Target, a TCTP domain-containing protein from octopus: MIIYKDIVTGDELFSDAYPMKELHGIAFEVEGKYITGQSETFDIGANPSAEEASETYNDVGASGINIVLYHRLVEVYIDKPYFKDHLKSSTKKIVDMLTETNKDRVEPFKASAVILVKELIKRFKELRFFVGESNEIGTFMILDHREDQTPFFIVLKDGLEMVKC

Starting design, a 63-residue minibinder: QSEELIEKLKEALRKHGGNLSPQEMVDVIREFLEEQGIDPNEFFKRFMLSEEFLEELKKEVAQ

Here is the predicted structure of the unmutated complex.
Amino acid sequence: MIIYKDIVTGDELFSDAYPMKELHGIAFEVEGKYITGQSETFDIGANPSAEEASETYNDVGASGINIVLYHRLVEVYIDKPYFKDHLKSSTKKIVDMLTETNKDRVEPFKASAVILVKELIKRFKELRFFVGESNEIGTFMILDHREDQTPFFIVLKDGLEMVKC
Amino acid sequence: QSEELIEKLKEALRKHGGNLSPQEMVDVIREFLEEQGIDPNEFFKRFMLSEEFLEELKKEVAQ
């Protein structure tokens, strides 16, 4: 099992247990699913007259996206100016790193990053943003949905540390 | 101090009404920080606007 951690915070974000594919060669799409917690229950009570209390409820903290619940991701709210600045800073840090460690990746990364950033900014209003359990800024887990409402997260590969367990 | 800033922020949010969406709250917070001479992007790097924080803030403002 591979655990993917935020390289800045050390928080566990997800694992290789989820369907994953590459996006533009620089990010992962990590597919989640909406789950309910323990069984829905309703209070039938001691009312034998056949009138039914049609109350339903979920257990506390048990419903939502599996990846969010299992890895205790924290939803955060940001605006577009901050997101643009964050993407600019994050991509610059990756370019600086690649310049020192893998120069052949620099221009391909820049080209792919331009494409990805444009797509993310265009869809900003449709996106939701998550960070790891510590609630500290590092790599965003960016929630988007397919047309059938299947949730998936977009995350930069270079913002992750892979830990084999 | 951060406590004094948070109280001024609550006052600013009250002026914009008590039923703001989370995104509307973020917009008000950015405008407030700019008025205080604080770089909003630098502030947001250190103070995350989590769902829990915004919900608690909304409750306090609505009182």

The site centres on a target loop, V74 to D79, and the helix beside it, which carries P81, Y82 and D85. A second target loop, N135 to I137, lies nearby. All structures and binding effects here are computed, not measured. Each mutant is made from the baseline, the best design so far, and compared with it.

## Mutant 1

Is a binder with Q to V at position 23, K to H at position 45 and L to E at position 49 worth pursuing?

Prediction: No, it is expected to bind far worse. In the baseline, binder Q23 and L49 hydrogen-bond to the backbone of target I78 and Y77 respectively, while K45 only grazes the target. The mutant cannot be placed reliably, so the loss cannot be traced to one change.

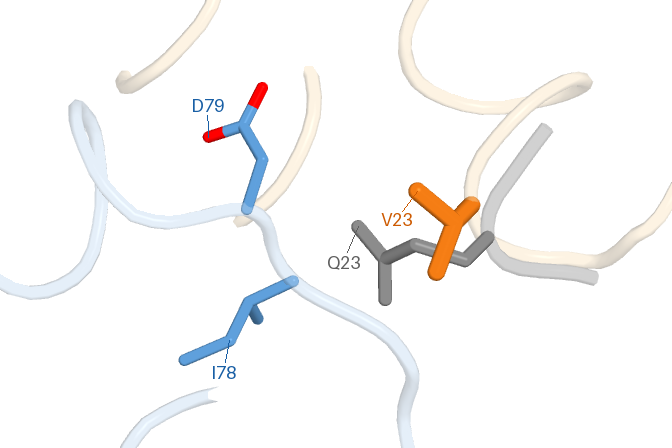
Q to V at position 23 is overlaid on the baseline pose, with the old side chain gray, the new one orange and target I78 and D79 blue. Each close-up shows one of several predicted models, with close polar atoms joined by dashes; the description keeps to bonds found in a majority of the models.

## Mutant 2

What outcome is expected from V to W at position 26, K to Y at position 45 and E to M at position 51?

Prediction: Binding is likely much impaired. Binder V26 normally rests against target Y77 and D79, and E51 also meets Y77. A bulky tryptophan may crowd this spot, but there is no dependable model of the complex to confirm it.

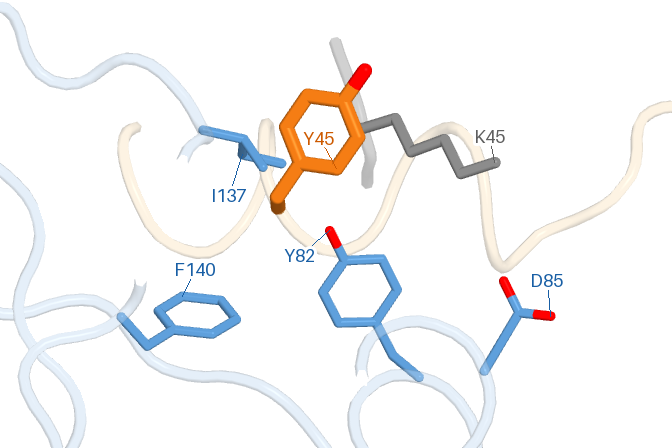
K to Y at position 45 is overlaid on the baseline pose beside target Y82, D85, I137 and F140.

## Mutant 3

Do M to R at position 48, S to Q at position 50 and E to F at position 51 favour or disfavour binding?

Prediction: They strongly disfavour it. In the binder's loop, M48 nestles against target V76, I137 and F140, while S50 makes only glancing contact. Burying a charged arginine in that greasy patch could be costly, though the mutant's placement is uncertain and the other changes may contribute.

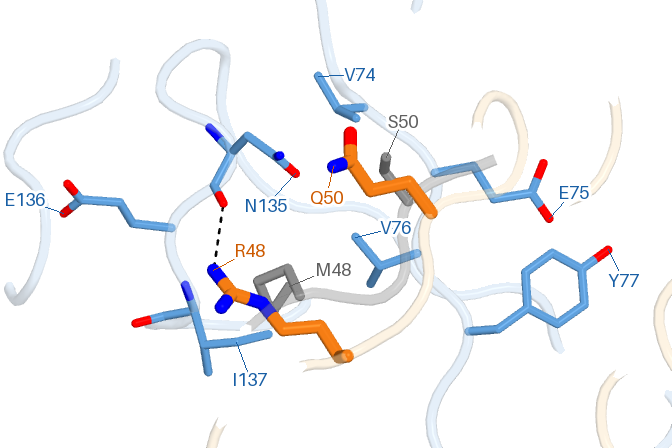
M to R at position 48 and S to Q at position 50 appear with target V74 to Y77 and N135 to I137.

## Mutant 4

Consider L to F at position 5. Does it raise, lower or preserve binding?

Prediction: It roughly preserves it. This position is in the binder's first helix, where neither side chain keeps a lasting contact with the target. The starting design remains the baseline.

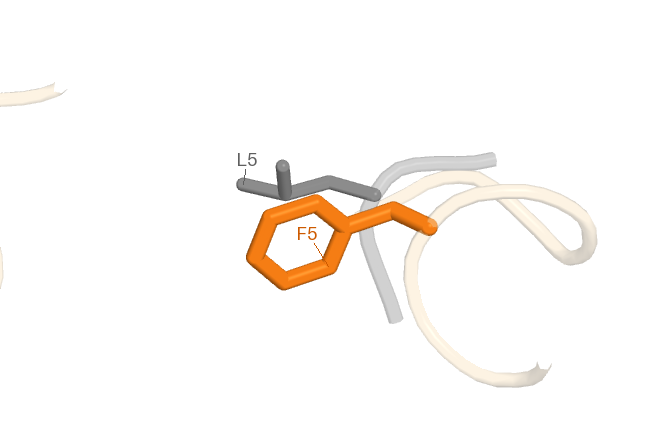
L to F at position 5 is shown with no target residue near enough to draw.

## Mutant 5

What is the likely effect of R to K at position 30 and L to Q at position 54?

Prediction: Likely a large loss in binding. Binder R30 forms a salt bridge with target D79 and leans on P81, while binder L54 lies against target Y77. Lysine keeps the charge but lacks arginine's reach and flat head, and glutamine is more polar than leucine. Either could explain why no convincing complex emerges.

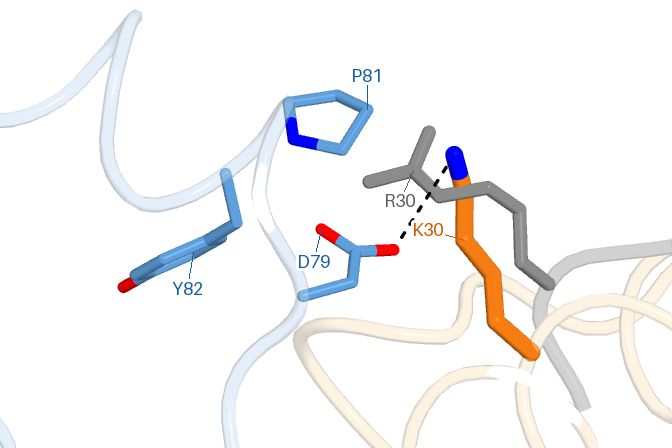
R to K at position 30 appears with target D79, P81 and Y82.

## Mutant 6

True or false: with P to I at position 22, the binder falls short of the baseline?

Prediction: True, it is expected to bind far less well. Binder P22, in the second helix, sits against target Y77, and this change alone leaves the binding mode unresolved. Proline often stacks well on aromatic rings and also restrains the backbone, so isoleucine may sacrifice both fit and local shape.

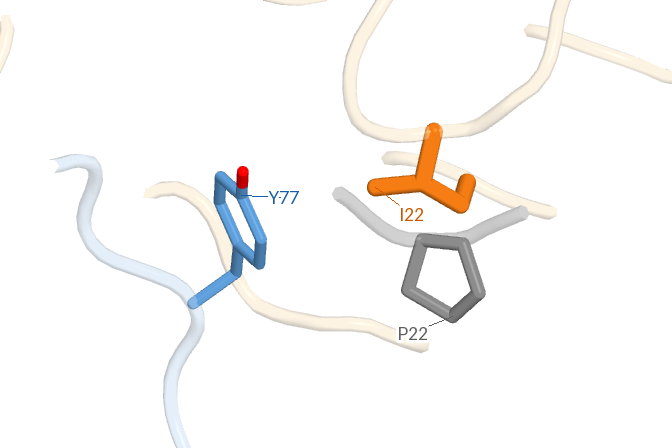
P to I at position 22 appears with target Y77.

## Mutant 7

Is a binder with K to H at position 45 worth pursuing?

Prediction: Yes, it is expected to bind better. From the binder's third helix, K45 only brushes target Y82, D85 and I137. H45 hydrogen-bonds to Y82 and packs against both Y82 and I137, suggesting that a compact polar ring fits better than a flexible charged chain. Mutant 1 therefore probably suffers from its other changes. H45 joins the baseline.

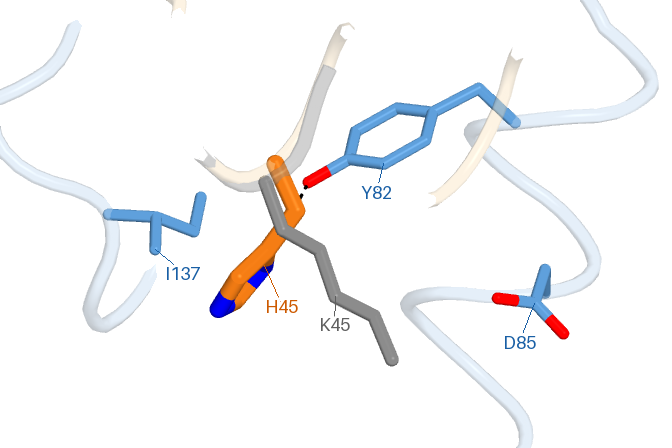
K to H at position 45 appears with target Y82, D85 and I137.

## Mutant 8

What outcome is expected from Q to E at position 23 and E to K at position 51?

Prediction: Binding is likely much improved. Binder E51, in the fourth helix, holds a negative charge near target E75. K51 removes that mismatch while keeping the backbone hydrogen bond to E75 and the packing against Y77, although it lies near the target's positive R128. Binder E23 gives up glutamine's hydrogen bond to target I78 and only skims Y77. Relief of repulsion is a plausible cause, but neither change is tested alone. Both join the baseline.

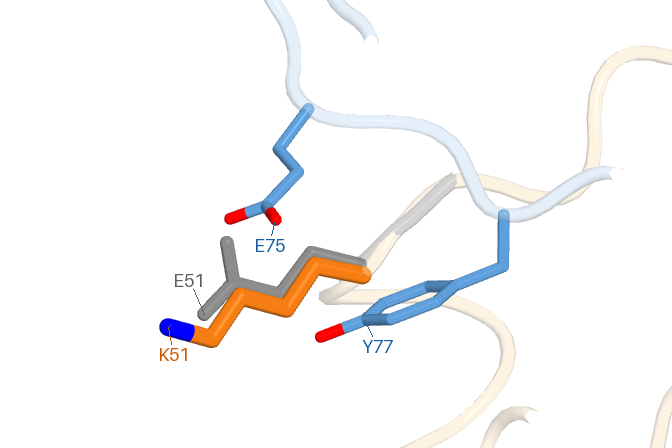
E to K at position 51 appears with target E75 and Y77.

## Mutant 9

Do E to A at position 23 and N to D at position 41 favour or disfavour binding?

Prediction: They strongly disfavour it. Binder E23 makes little contact, whereas N41 lies against target Y82 and D85. An aspartate there may be repelled by D85, though the mutant gives no trustworthy structure in which to check this.

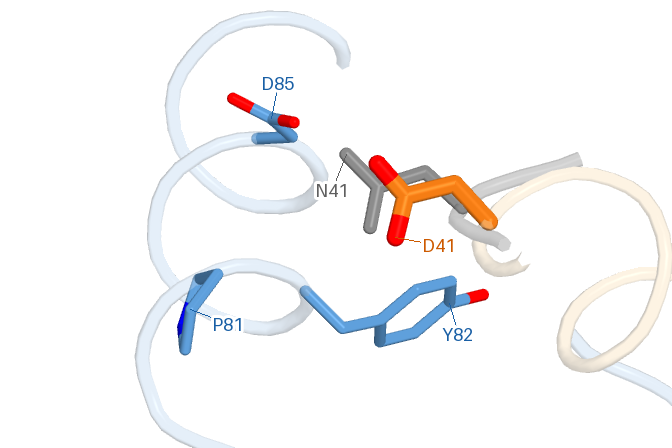
N to D at position 41 appears with target P81, Y82 and D85.

## Mutant 10

Consider R to L at position 30. Does it raise, lower or preserve binding?

Prediction: It lowers it sharply, and the binder no longer docks convincingly. Leucine is hydrophobic and cannot replace the salt bridge from binder R30 to target D79. Because the change stands alone, it points to R30 as an anchor.

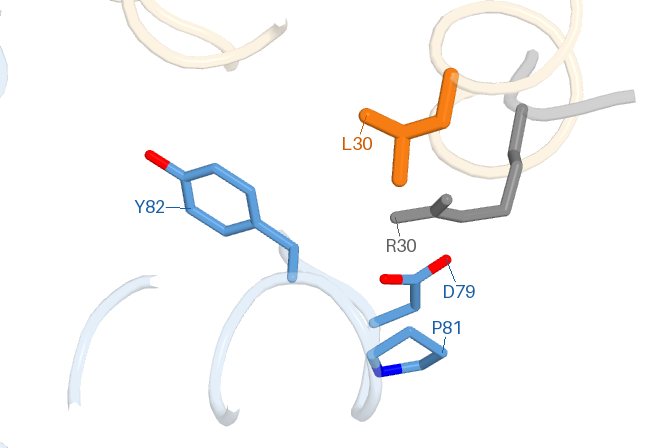
R to L at position 30 appears with target D79, P81 and Y82.

## Mutant 11

What is the likely effect of R to Y at position 30 and H to F at position 45?

Prediction: Likely a large loss in binding, with no reliable bound arrangement. Tyrosine has no positive charge to offer target D79, and phenylalanine keeps a ring but cannot make histidine's hydrogen bond to target Y82. Their shares of the loss cannot be separated.

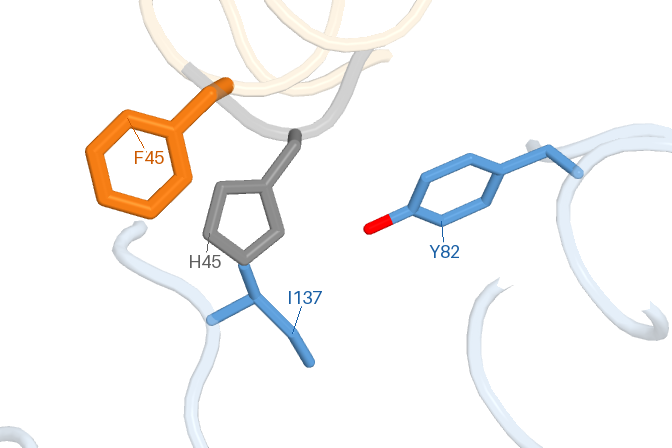
H to F at position 45 is overlaid on the baseline pose beside target Y82 and I137.

## Mutant 12

True or false: with K to Y at position 51, the binder falls short of the baseline?

Prediction: True, it is expected to bind far less well. Binder K51 makes a backbone hydrogen bond with target E75 and rests on Y77, whereas Y51 merely grazes E75. Binder M48 also loses its packing with target Y82 and its backbone hydrogen bond to N135. The broad ring may unseat the neighbouring binder loop.

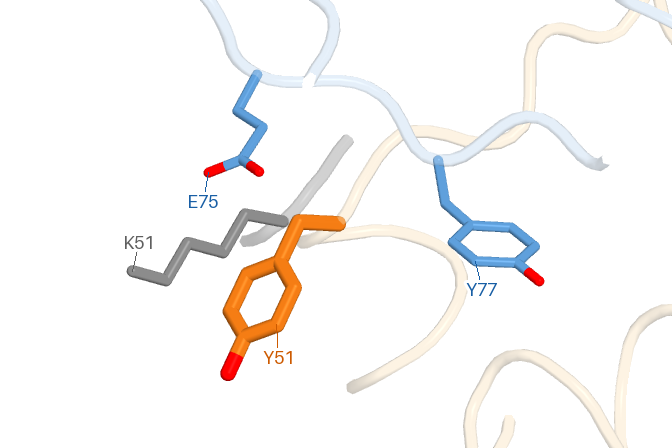
K to Y at position 51 appears with target E75 and Y77.

## Mutant 13

Is a binder with H to F at position 45, M to I at position 48 and L to N at position 54 worth pursuing?

Prediction: No, it is expected to bind far worse. The changes remove the group that hydrogen-bonds to target Y82, put a branched side chain where methionine meets target V76, I137 and F140, and replace a hydrophobic partner of target Y77 with a polar one. With the complex unresolved, any of them could be responsible.

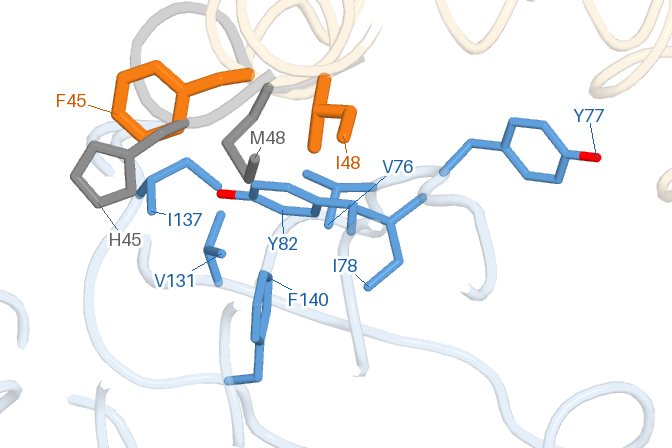
M to I at position 48 and H to F at position 45 appear with target residues including V76, Y82, I137 and F140.

## Mutant 14

What outcome is expected from L to I at position 9, M to P at position 48 and K to A at position 58?

Prediction: Binding is likely improved. Binder positions 9 and 58 have no persistent target contact before or after. P48 still meets target N135 and I137, but lacks methionine's contacts with V76, Y82 and F140 and the backbone hydrogen bond to N135. The contacts do not explain the gain. Proline may stiffen the loop in a useful shape, or the other changes may help the fold. All three join the baseline.

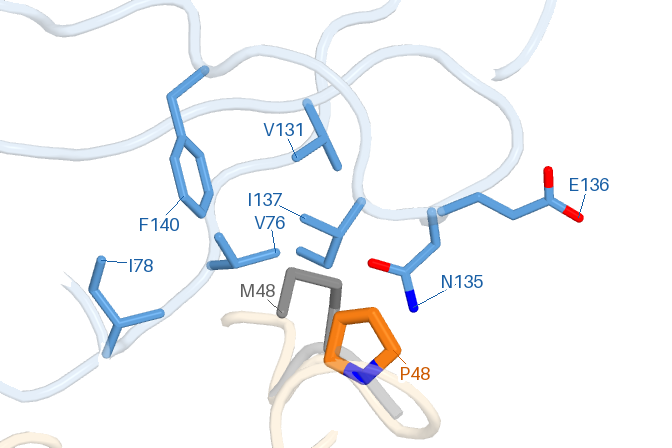
M to P at position 48 appears with target residues including V76, N135, I137 and F140.

## Mutant 15

On this baseline, do R to Y at position 30 and H to F at position 45 favour or disfavour binding?

Prediction: They strongly disfavour it. As in mutant 11, the binder gives up the side chains that bond to target D79 and Y82, and its placement becomes uncertain. The changes adopted since then do not appear to compensate.

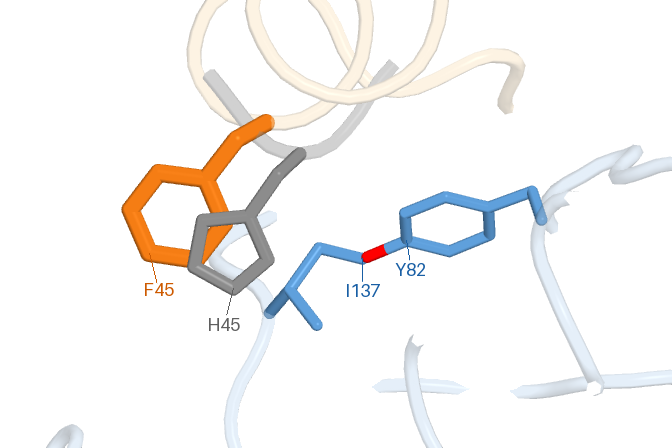
H to F at position 45 is overlaid on the baseline pose beside target Y82 and I137.

## Mutant 16

Consider E to R at position 23. Does it raise, lower or preserve binding?

Prediction: It roughly preserves it. In this baseline, binder E23 rests against target Y77. R23 instead reaches target K125 and hydrogen-bonds to the backbone of L127, apparently an even trade. The baseline keeps E23.

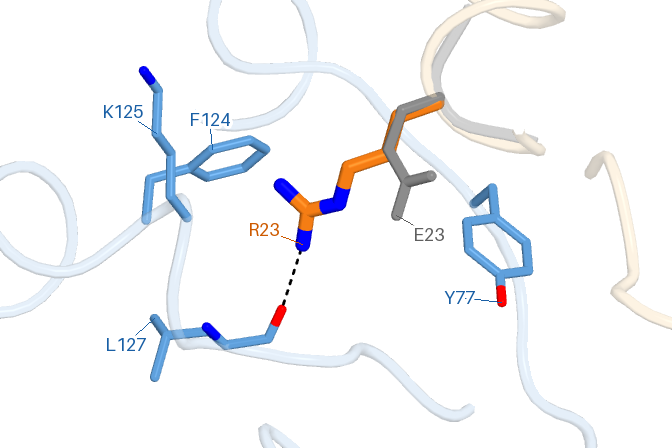
E to R at position 23 appears with target Y77, F124, K125 and L127.

## Mutant 17

What is the likely effect of R to K at position 30 and N to D at position 41?

Prediction: Likely a large loss in binding, with no well-defined complex. Lysine may bridge to target D79 less well than arginine, and aspartate may repel target D85. Each change also occurs in an earlier mutant with poor predicted binding, but neither is tested alone.

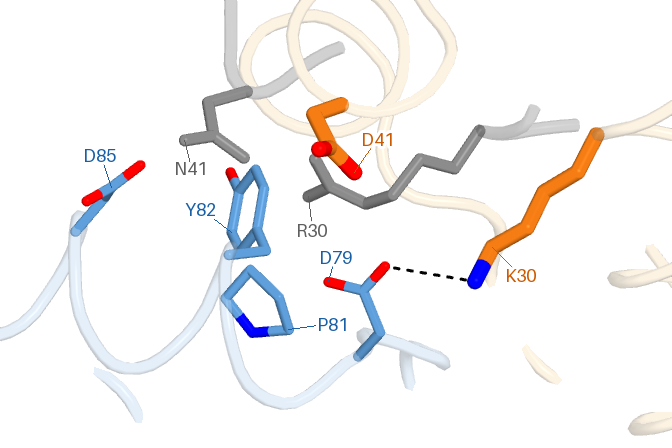
N to D at position 41 and R to K at position 30 appear with target D79, P81, Y82 and D85.

## The best design

Mutant 14 is the best overall and is predicted to bind far better than the starting design, with a confidently modelled interface. It carries L to I at position 9, Q to E at position 23, K to H at position 45, M to P at position 48, E to K at position 51 and K to A at position 58.

Final sequence: QSEELIEKIKEALRKHGGNLSPEEMVDVIREFLEEQGIDPNEFFHRFPLSKEFLEELAKEVAQ

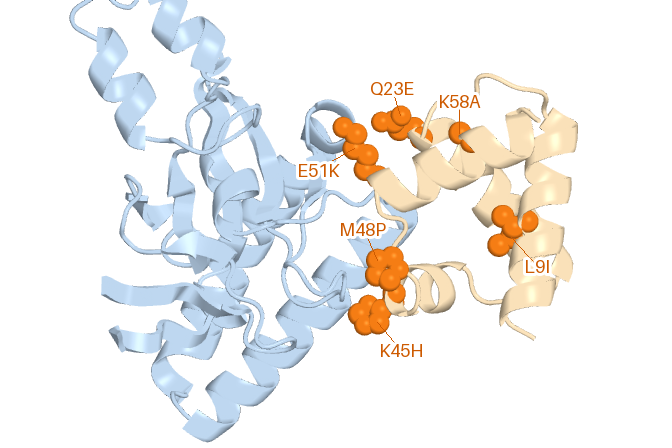
The whole final complex shows the target in pale blue and the binder in pale orange, with side chains that differ from the start as orange spheres.

## What this target wants

The predictions favour a binder that surrounds target Y77 with P22, V26, K51 and L54, and pairs its backbone with target Y77 and E75 through L49 and K51. They favour arginine at binder position 30 to bridge to target D79. Around target Y82, the best design places neutral N41, aromatic F44 and H45, whose ring both packs and hydrogen-bonds.

Lysine appears to suit binder position 51, near the target's acidic E75. Binder position 48 accommodates methionine or proline against target I137, and position 23 accepts a long side chain of either charge.

The clearest changes to avoid in the binder are isoleucine at 22, leucine at 30 and tyrosine at 51, each of which alone causes a large predicted loss. Combined changes also warn, less firmly, against bulk at 26, lysine or tyrosine at 30, negative charge at 41 or 49, phenylalanine at 45, arginine at 48 and polar side chains at 54.